Scientist: The target is glutathione peroxidase from Pseudomonadota, possibly just one domain of it: MNDTATLPPLPDRLSIDPSSPFHNRDVFQREIGIRFNDKDRYDVEEYCLSEGWIKVAAGKTLDRRGKPMLIKLKGKVEAFYK

The starting design is a 71-residue minibinder: GYSPVELELEDMEFTEEELPLFQQFMDYNFTIAKNRARAAGLGLSDPDINDIVFAEFIKFIKKRNKRKKLQ

Folding the sequences together gives this model.
Amino acid sequence: MNDTATLPPLPDRLSIDPSSPFHNRDVFQREIGIRFNDKDRYDVEEYCLSEGWIKVAAGKTLDRRGKPMLIKLKGKVEAFYK
Amino acid sequence: GYSPVELELEDMEFTEEELPLFQQFMDYNFTIAKNRARAAGLGLSDPDINDIVFAEFIKFIKKRNKRKKLQ
């Protein structure tokens, strides 16, 4: 029996950080792909479709909360379930 | 909780072409700053070093933006 027939629509803004107000546990039931400026990206920590940006780690180091410092890249963003 | 440099960075936007420059800057300068702190006996934690390097990153971006404005 296949019980993965319905998924919630991907939100306009989504963060992988569970402490973010833009985190939505329900959409992470399935792997999510991000395309930025028509290229697949695998390093996206947060996106916003309407504002047209993604956030990625600025480097390898983590802050006091154990999270990477992020920088925002402006561009065309697409999100989809894999 | 967030540091002042984290809050200032939230308002900045960058292009895809600039990303590798910034990632190289952060990785290189973190290593240098950590080695200097160790040699000086300062006892700084990795988050302390990270804050210092991010402050320098913000200064670097502001200088770059000023040069573009003057061209």

Where do they meet?

Colleague: On target strands and loops rich in lysine and arginine. The binder's helix 2 runs from the target's Phe36 and Arg41, past Leu73, to a loop carrying Ala58 and Thr61. Acidic residues on helices 1 and 3 pair with the target's Lys55, Arg64 and Arg65. All structures and binding effects here are predicted by computation, not measured.

Scientist: What does the first step, p.Met26Glu in helix 2, do?

Colleague: It is predicted to strengthen binding. Methionine rests against the target's Ala58, whereas glutamate hydrogen-bonds to both the backbone and side chain of Thr61. A polar group probably suits this loop, although contacts also shift nearby, with the binder's Phe22 now reaching Ala58. This variant becomes the incumbent, the design on which further substitutions are made.

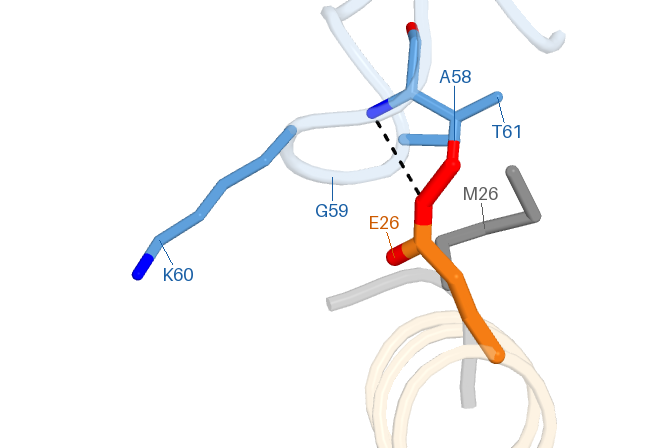
The p.Met26Glu substitution beside target residues Ala58 to Thr61, with the old side chain gray, the new one orange and the target's residues blue. Throughout, dashed lines are the polar contacts of just the one model drawn; some don't hold up in repeat predictions, and the text doesn't count them.

Scientist: And p.Met12Trp, in the loop after helix 1?

Colleague: Computed binding goes down sharply. Methionine only grazes the target's Lys72, yet with tryptophan no reliable complex emerges. The large ring may be hard to accommodate, but that faint contact doesn't explain the loss.

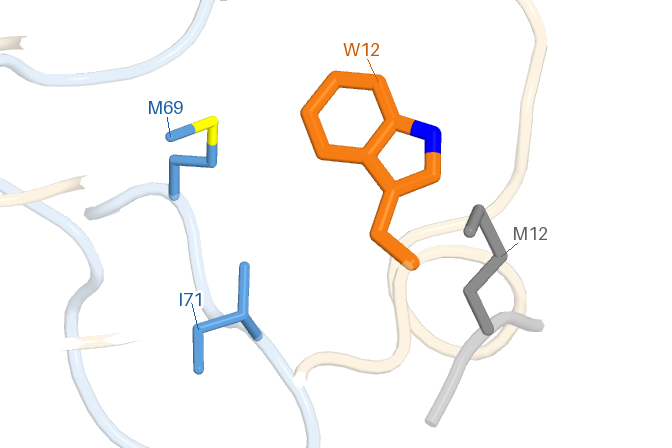
The p.Met12Trp substitution, with the target's Met69 and Ile71.

Scientist: What about p.Phe14Leu, in the same loop?

Colleague: Predicted binding is weaker. Phe14 lies against the target's Ile71 and forms backbone hydrogen bonds with Lys72 and Lys74. Leucine keeps the Ile71 and Lys72 contacts but loses the Lys74 bond, suggesting that the ring helps align the binder's backbone with this strand.

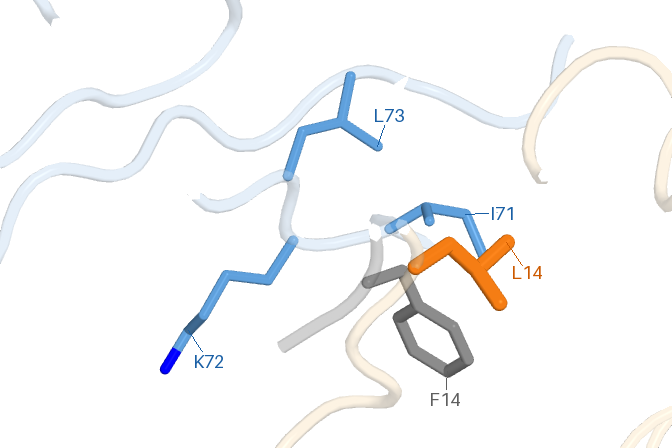
Target residues Ile71, Lys72 and Leu73 around p.Phe14Leu.

Scientist: How does p.Phe22Trp in helix 2 fare?

Colleague: The predicted effect is strongly negative. Phenylalanine sits against the target's Ala58, while the tryptophan variant cannot be placed with confidence. Perhaps the space beside that loop is too tight for a double ring.

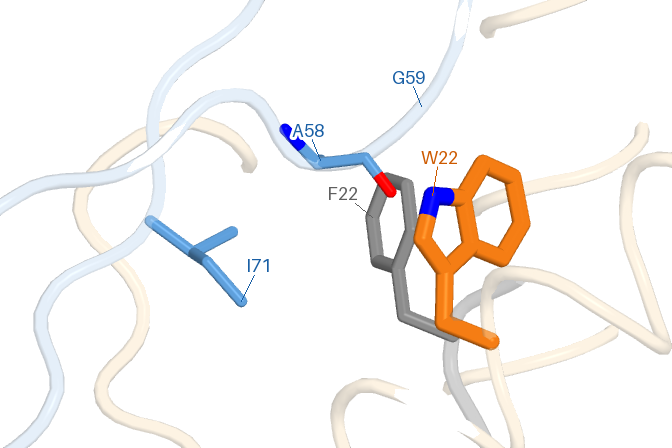
The p.Phe22Trp substitution near the target's Ala58, Gly59 and Ile71.

Scientist: What happens with p.Glu26Leu?

Colleague: It is predicted to diminish binding greatly. Leucine's hydrocarbon side chain cannot make glutamate's hydrogen bonds to the target's Thr61, and no dependable binding arrangement appears. A purely nonpolar residue may leave the loop's polar groups poorly satisfied.

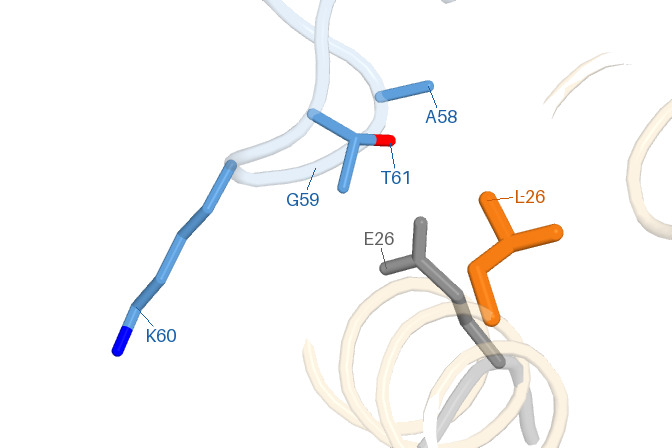
A view of p.Glu26Leu with target residues Ala58 to Thr61.

Scientist: And p.Phe22Gly?

Colleague: Predicted binding is far weaker, with no convincing fit to the target. Glycine removes the ring that covers the target's Ala58, and its flexibility may also loosen helix 2. Together with the tryptophan result, this suggests that the position needs a side chain of about phenylalanine's size.

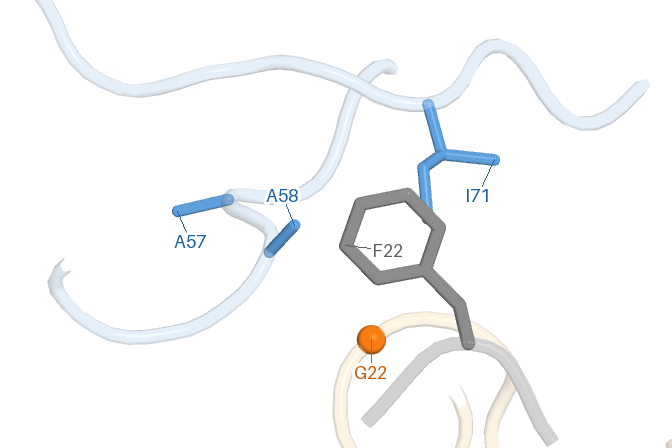
The p.Phe22Gly substitution, with the old binder laid onto the new pose, beside the target's Ala57, Ala58 and Ile71.

Scientist: What does p.Glu16Trp do, near the start of helix 2?

Colleague: Computed binding drops steeply. Glu16 touches the target's Phe36, hydrogen-bonds to Asn37 and forms salt bridges with Lys39 and Arg41. Tryptophan brings bulk and no negative charge to this basic patch, which may be why the binder's placement becomes uncertain.

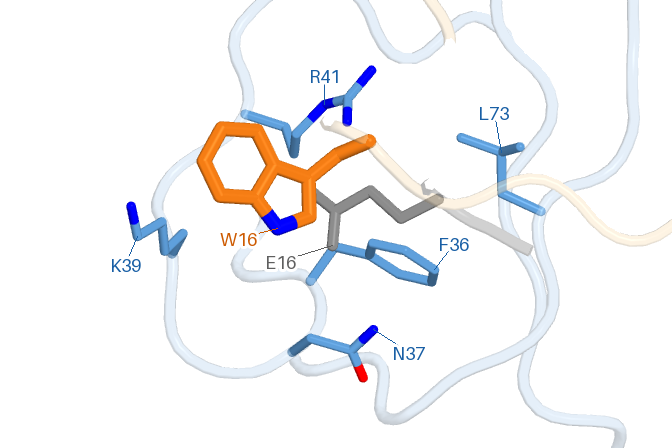
Target residues Phe36, Asn37, Lys39 and Arg41 around p.Glu16Trp.

Scientist: Back in the binder's loop, what about p.Phe14Val?

Colleague: That is predicted to weaken binding severely, and it yields no trustworthy complex. Valine is shorter than leucine and branches next to the backbone. It may support neither phenylalanine's packing against the target's Ile71 nor the neighboring backbone pairing.

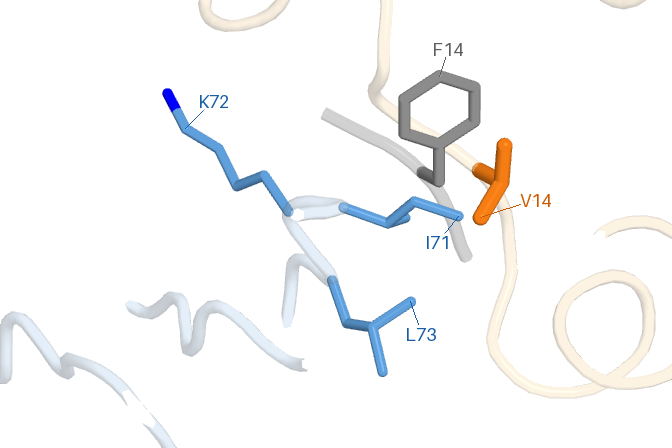
The p.Phe14Val substitution alongside the target's Ile71, Lys72 and Leu73.

Scientist: The next step is p.Met12Asp. How does it compare?

Colleague: The predicted effect is negative. Aspartate turns a glancing contact with the target's Lys72 into a salt bridge, but the binder's Glu10 loses its bridge to Lys55. The binder's Tyr2 and Leu9 also lose their packing against Arg65 and Met69, respectively. The new charge pair apparently fails to repay those losses.

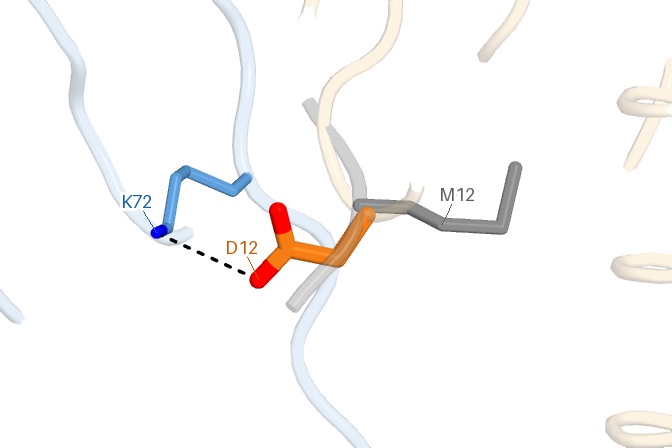
A view of p.Met12Asp with the target's Lys72.

Scientist: And p.Glu16His?

Colleague: Predicted binding is much weaker, and the binder finds no well-defined position. Histidine can hydrogen-bond, but it is mostly uncharged at neutral pH. Polarity alone probably cannot replace glutamate's salt bridges to the target's Lys39 and Arg41.

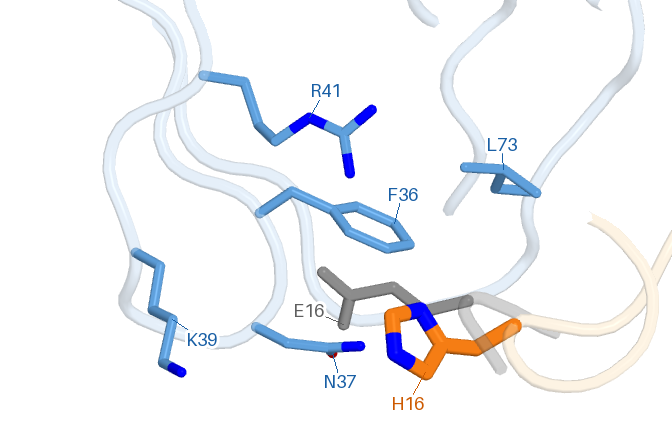
The p.Glu16His substitution among the target's Phe36, Asn37, Lys39 and Arg41.

Scientist: What does reversing a charge with p.Glu26Lys do?

Colleague: Computed binding is essentially unchanged, so the incumbent keeps Glu26. Lysine leans against the target's Thr61 in place of glutamate's hydrogen bonds, and the binder's Asn50 stops packing there. Negative charge therefore seems dispensable. What the two residues share is a flexible chain with a polar tip.

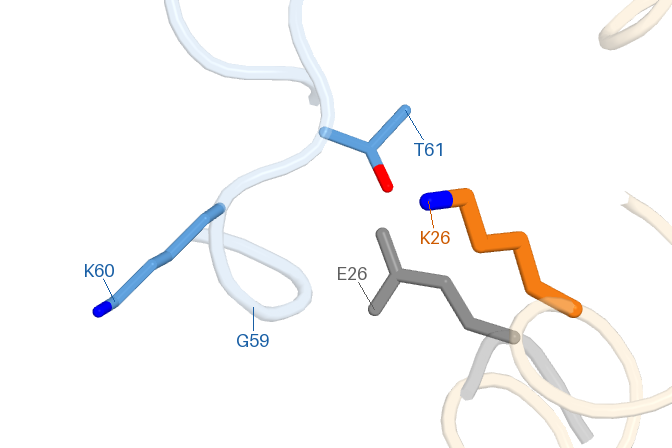
Target residues Gly59, Lys60 and Thr61 beside p.Glu26Lys.

Scientist: How about p.Glu16Phe?

Colleague: Its predicted effect is large and negative. A ring could in principle pack against the target's Phe36, as glutamate does, but no credible complex forms. As with tryptophan and histidine, the likely cost is the lost acid facing Lys39 and Arg41, though ring bulk may contribute.

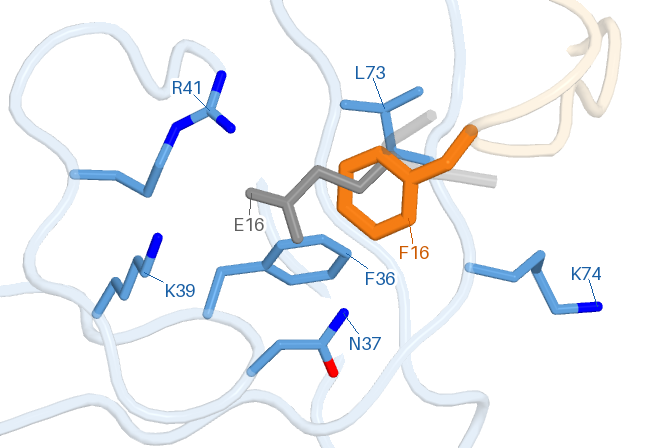
A view of p.Glu16Phe with the target's Phe36, Asn37, Lys39 and Arg41.

Scientist: One turn along helix 2, what does p.Leu19Ile do?

Colleague: It is predicted to boost binding greatly. Leucine touches the target's Ala58 and Leu73, while isoleucine keeps only Leu73. However, the binder's Phe22 gains packing against Met69 and Ile71, and Glu26 against Gly59, even as Glu16 gives up its Lys39 bridge. Moving the side chain's branch may let the helix settle more snugly. The incumbent now carries Ile19 and Glu26.

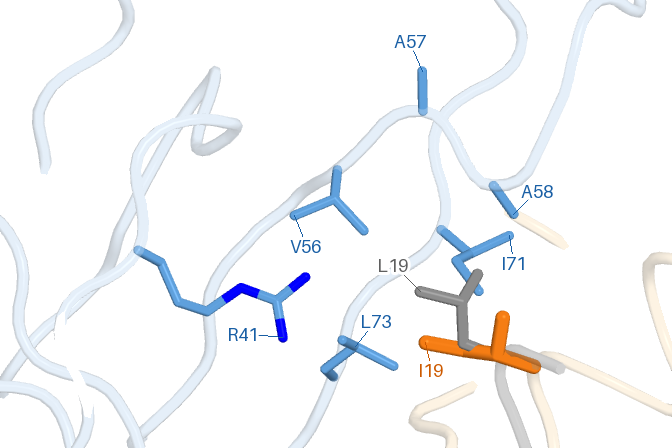
The p.Leu19Ile substitution amid target residues including Ala58, Ile71 and Leu73.

Scientist: And p.Asn50Phe, in helix 3?

Colleague: Computed binding goes down. Both side chains touch the target's Thr61, but phenylalanine trades asparagine's hydrogen bond to the Leu62 backbone for contact with Met69. The binder's Phe22 and Phe54 both lose Met69, and Phe22 also loses Ile71, so the added ring seems to compete with existing packing.

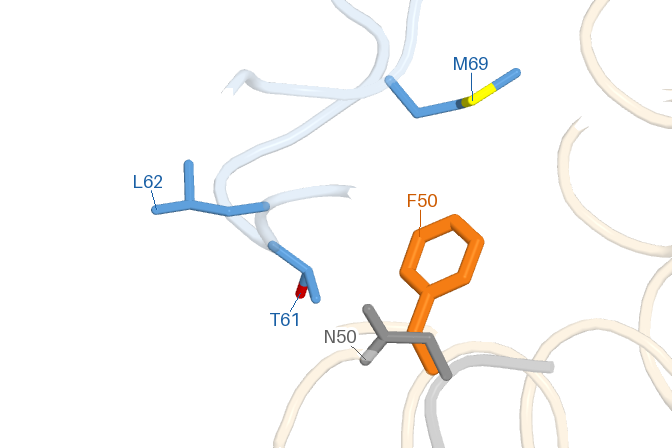
Target residues Thr61, Leu62 and Met69 around p.Asn50Phe.

Scientist: What comes of p.Phe30Gln, in helix 2?

Colleague: It is predicted to diminish binding. Glutamine hydrogen-bonds to the target's Thr61 where phenylalanine lies against it. Elsewhere, the binder's Glu6 gains a salt bridge to Arg65 but sits near the like-charged Asp63, and Phe22 loses Met69. Covering Thr61 from this position may be worth more than another hydrogen bond.

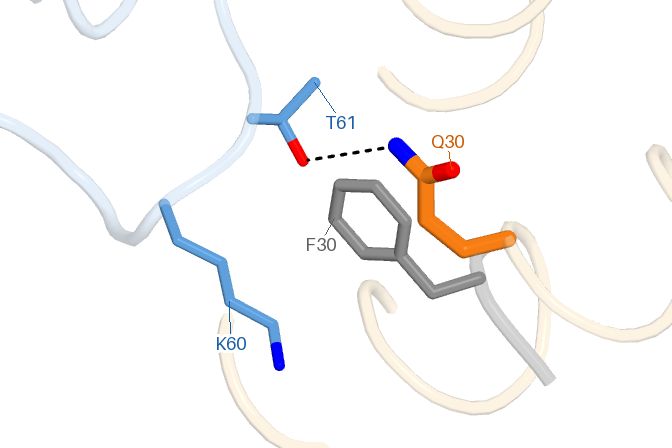
The p.Phe30Gln substitution next to the target's Lys60 and Thr61.

Scientist: What about p.Glu26Met, which restores the starting residue?

Colleague: Predicted binding is far weaker. In the incumbent, glutamate touches the target's Gly59 and hydrogen-bonds to the Lys60 and Thr61 backbones and the Thr61 side chain. Methionine is a poor hydrogen-bond partner, and the complex becomes uncertain. That fits a preference for a polar tip here, which Ile19 apparently doesn't override.

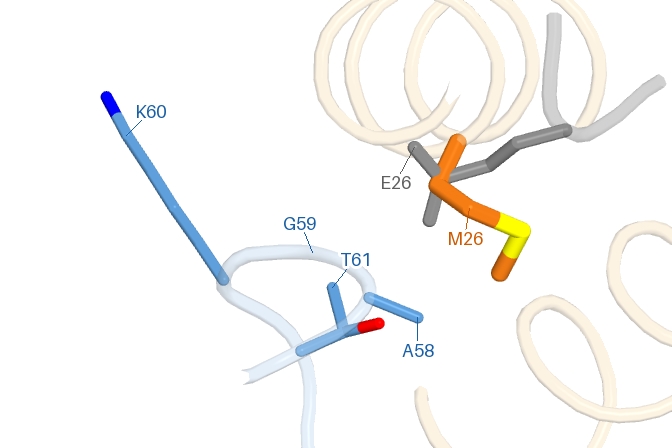
A view of p.Glu26Met with target residues Ala58 to Thr61.

Scientist: And p.Glu10Met, in helix 1?

Colleague: This substitution is predicted to weaken binding. Glutamate's salt bridge with the target's Lys55 gives way to faint contacts with Leu70 and Lys72. The binder's Phe22 also loses Met69, and Phe30 loses Thr61. Methionine seems to find too little nonpolar surface to make up for the charge pair.

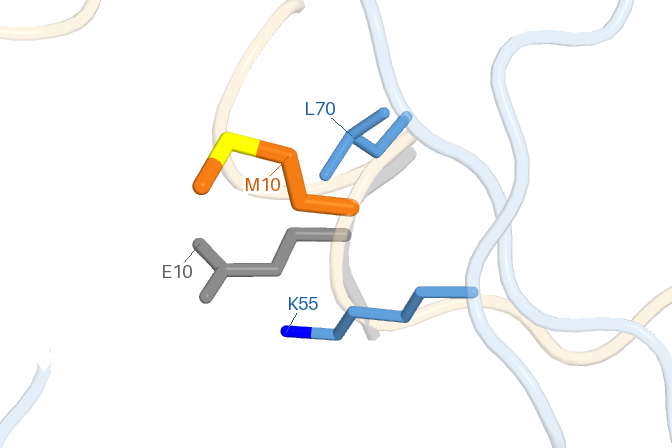
The p.Glu10Met substitution near the target's Lys55 and Leu70.

Scientist: Which design is best overall?

Colleague: The one combining p.Met26Glu and p.Leu19Ile. Its predicted binding is far stronger than the starting design's, and its interface is modelled with confidence. Its sequence is: GYSPVELELEDMEFTEEEIPLFQQFEDYNFTIAKNRARAAGLGLSDPDINDIVFAEFIKFIKKRNKRKKLQ

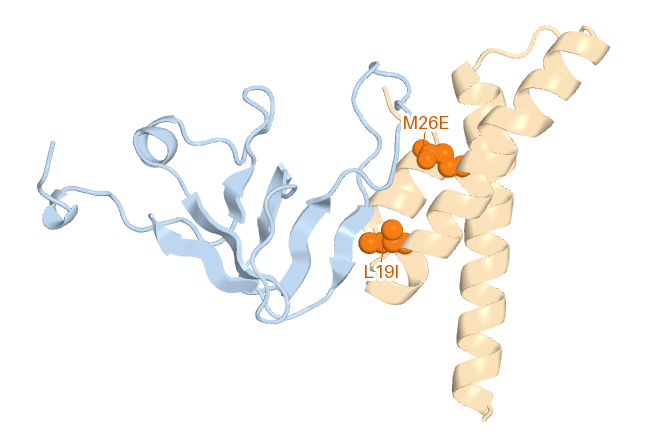
The whole final complex, with the target pale blue, the binder pale orange and the side chains from p.Leu19Ile and p.Met26Glu as orange spheres.

Scientist: So what does this target want from a binder?

Colleague: The predictions favor acids facing its basic residues, especially the binder's Glu16 at Arg41 and Glu10 at Lys55. The binder's Asp48 and Asp51 also pair with Arg64, though no step tests them.

They also favor closely fitted nonpolar side chains on the binder: Phe14 on Ile71, with its backbone paired to that strand, Ile19 on Leu73, and Phe22 across Ala58, Met69 and Ile71. Around the target's Thr61, they favor Phe30 for cover, Asn50 for its bond to the Leu62 backbone, and a flexible, polar-tipped residue at binder position 26, where glutamate and lysine fare alike in the Leu19 background.

On the binder, they argue against rings at 16, smaller aliphatic residues at 14, tryptophan or glycine at 22, nonpolar residues at 26, and tryptophan or aspartate at 12. They also discourage gaining one attractive contact at the expense of the packing around it.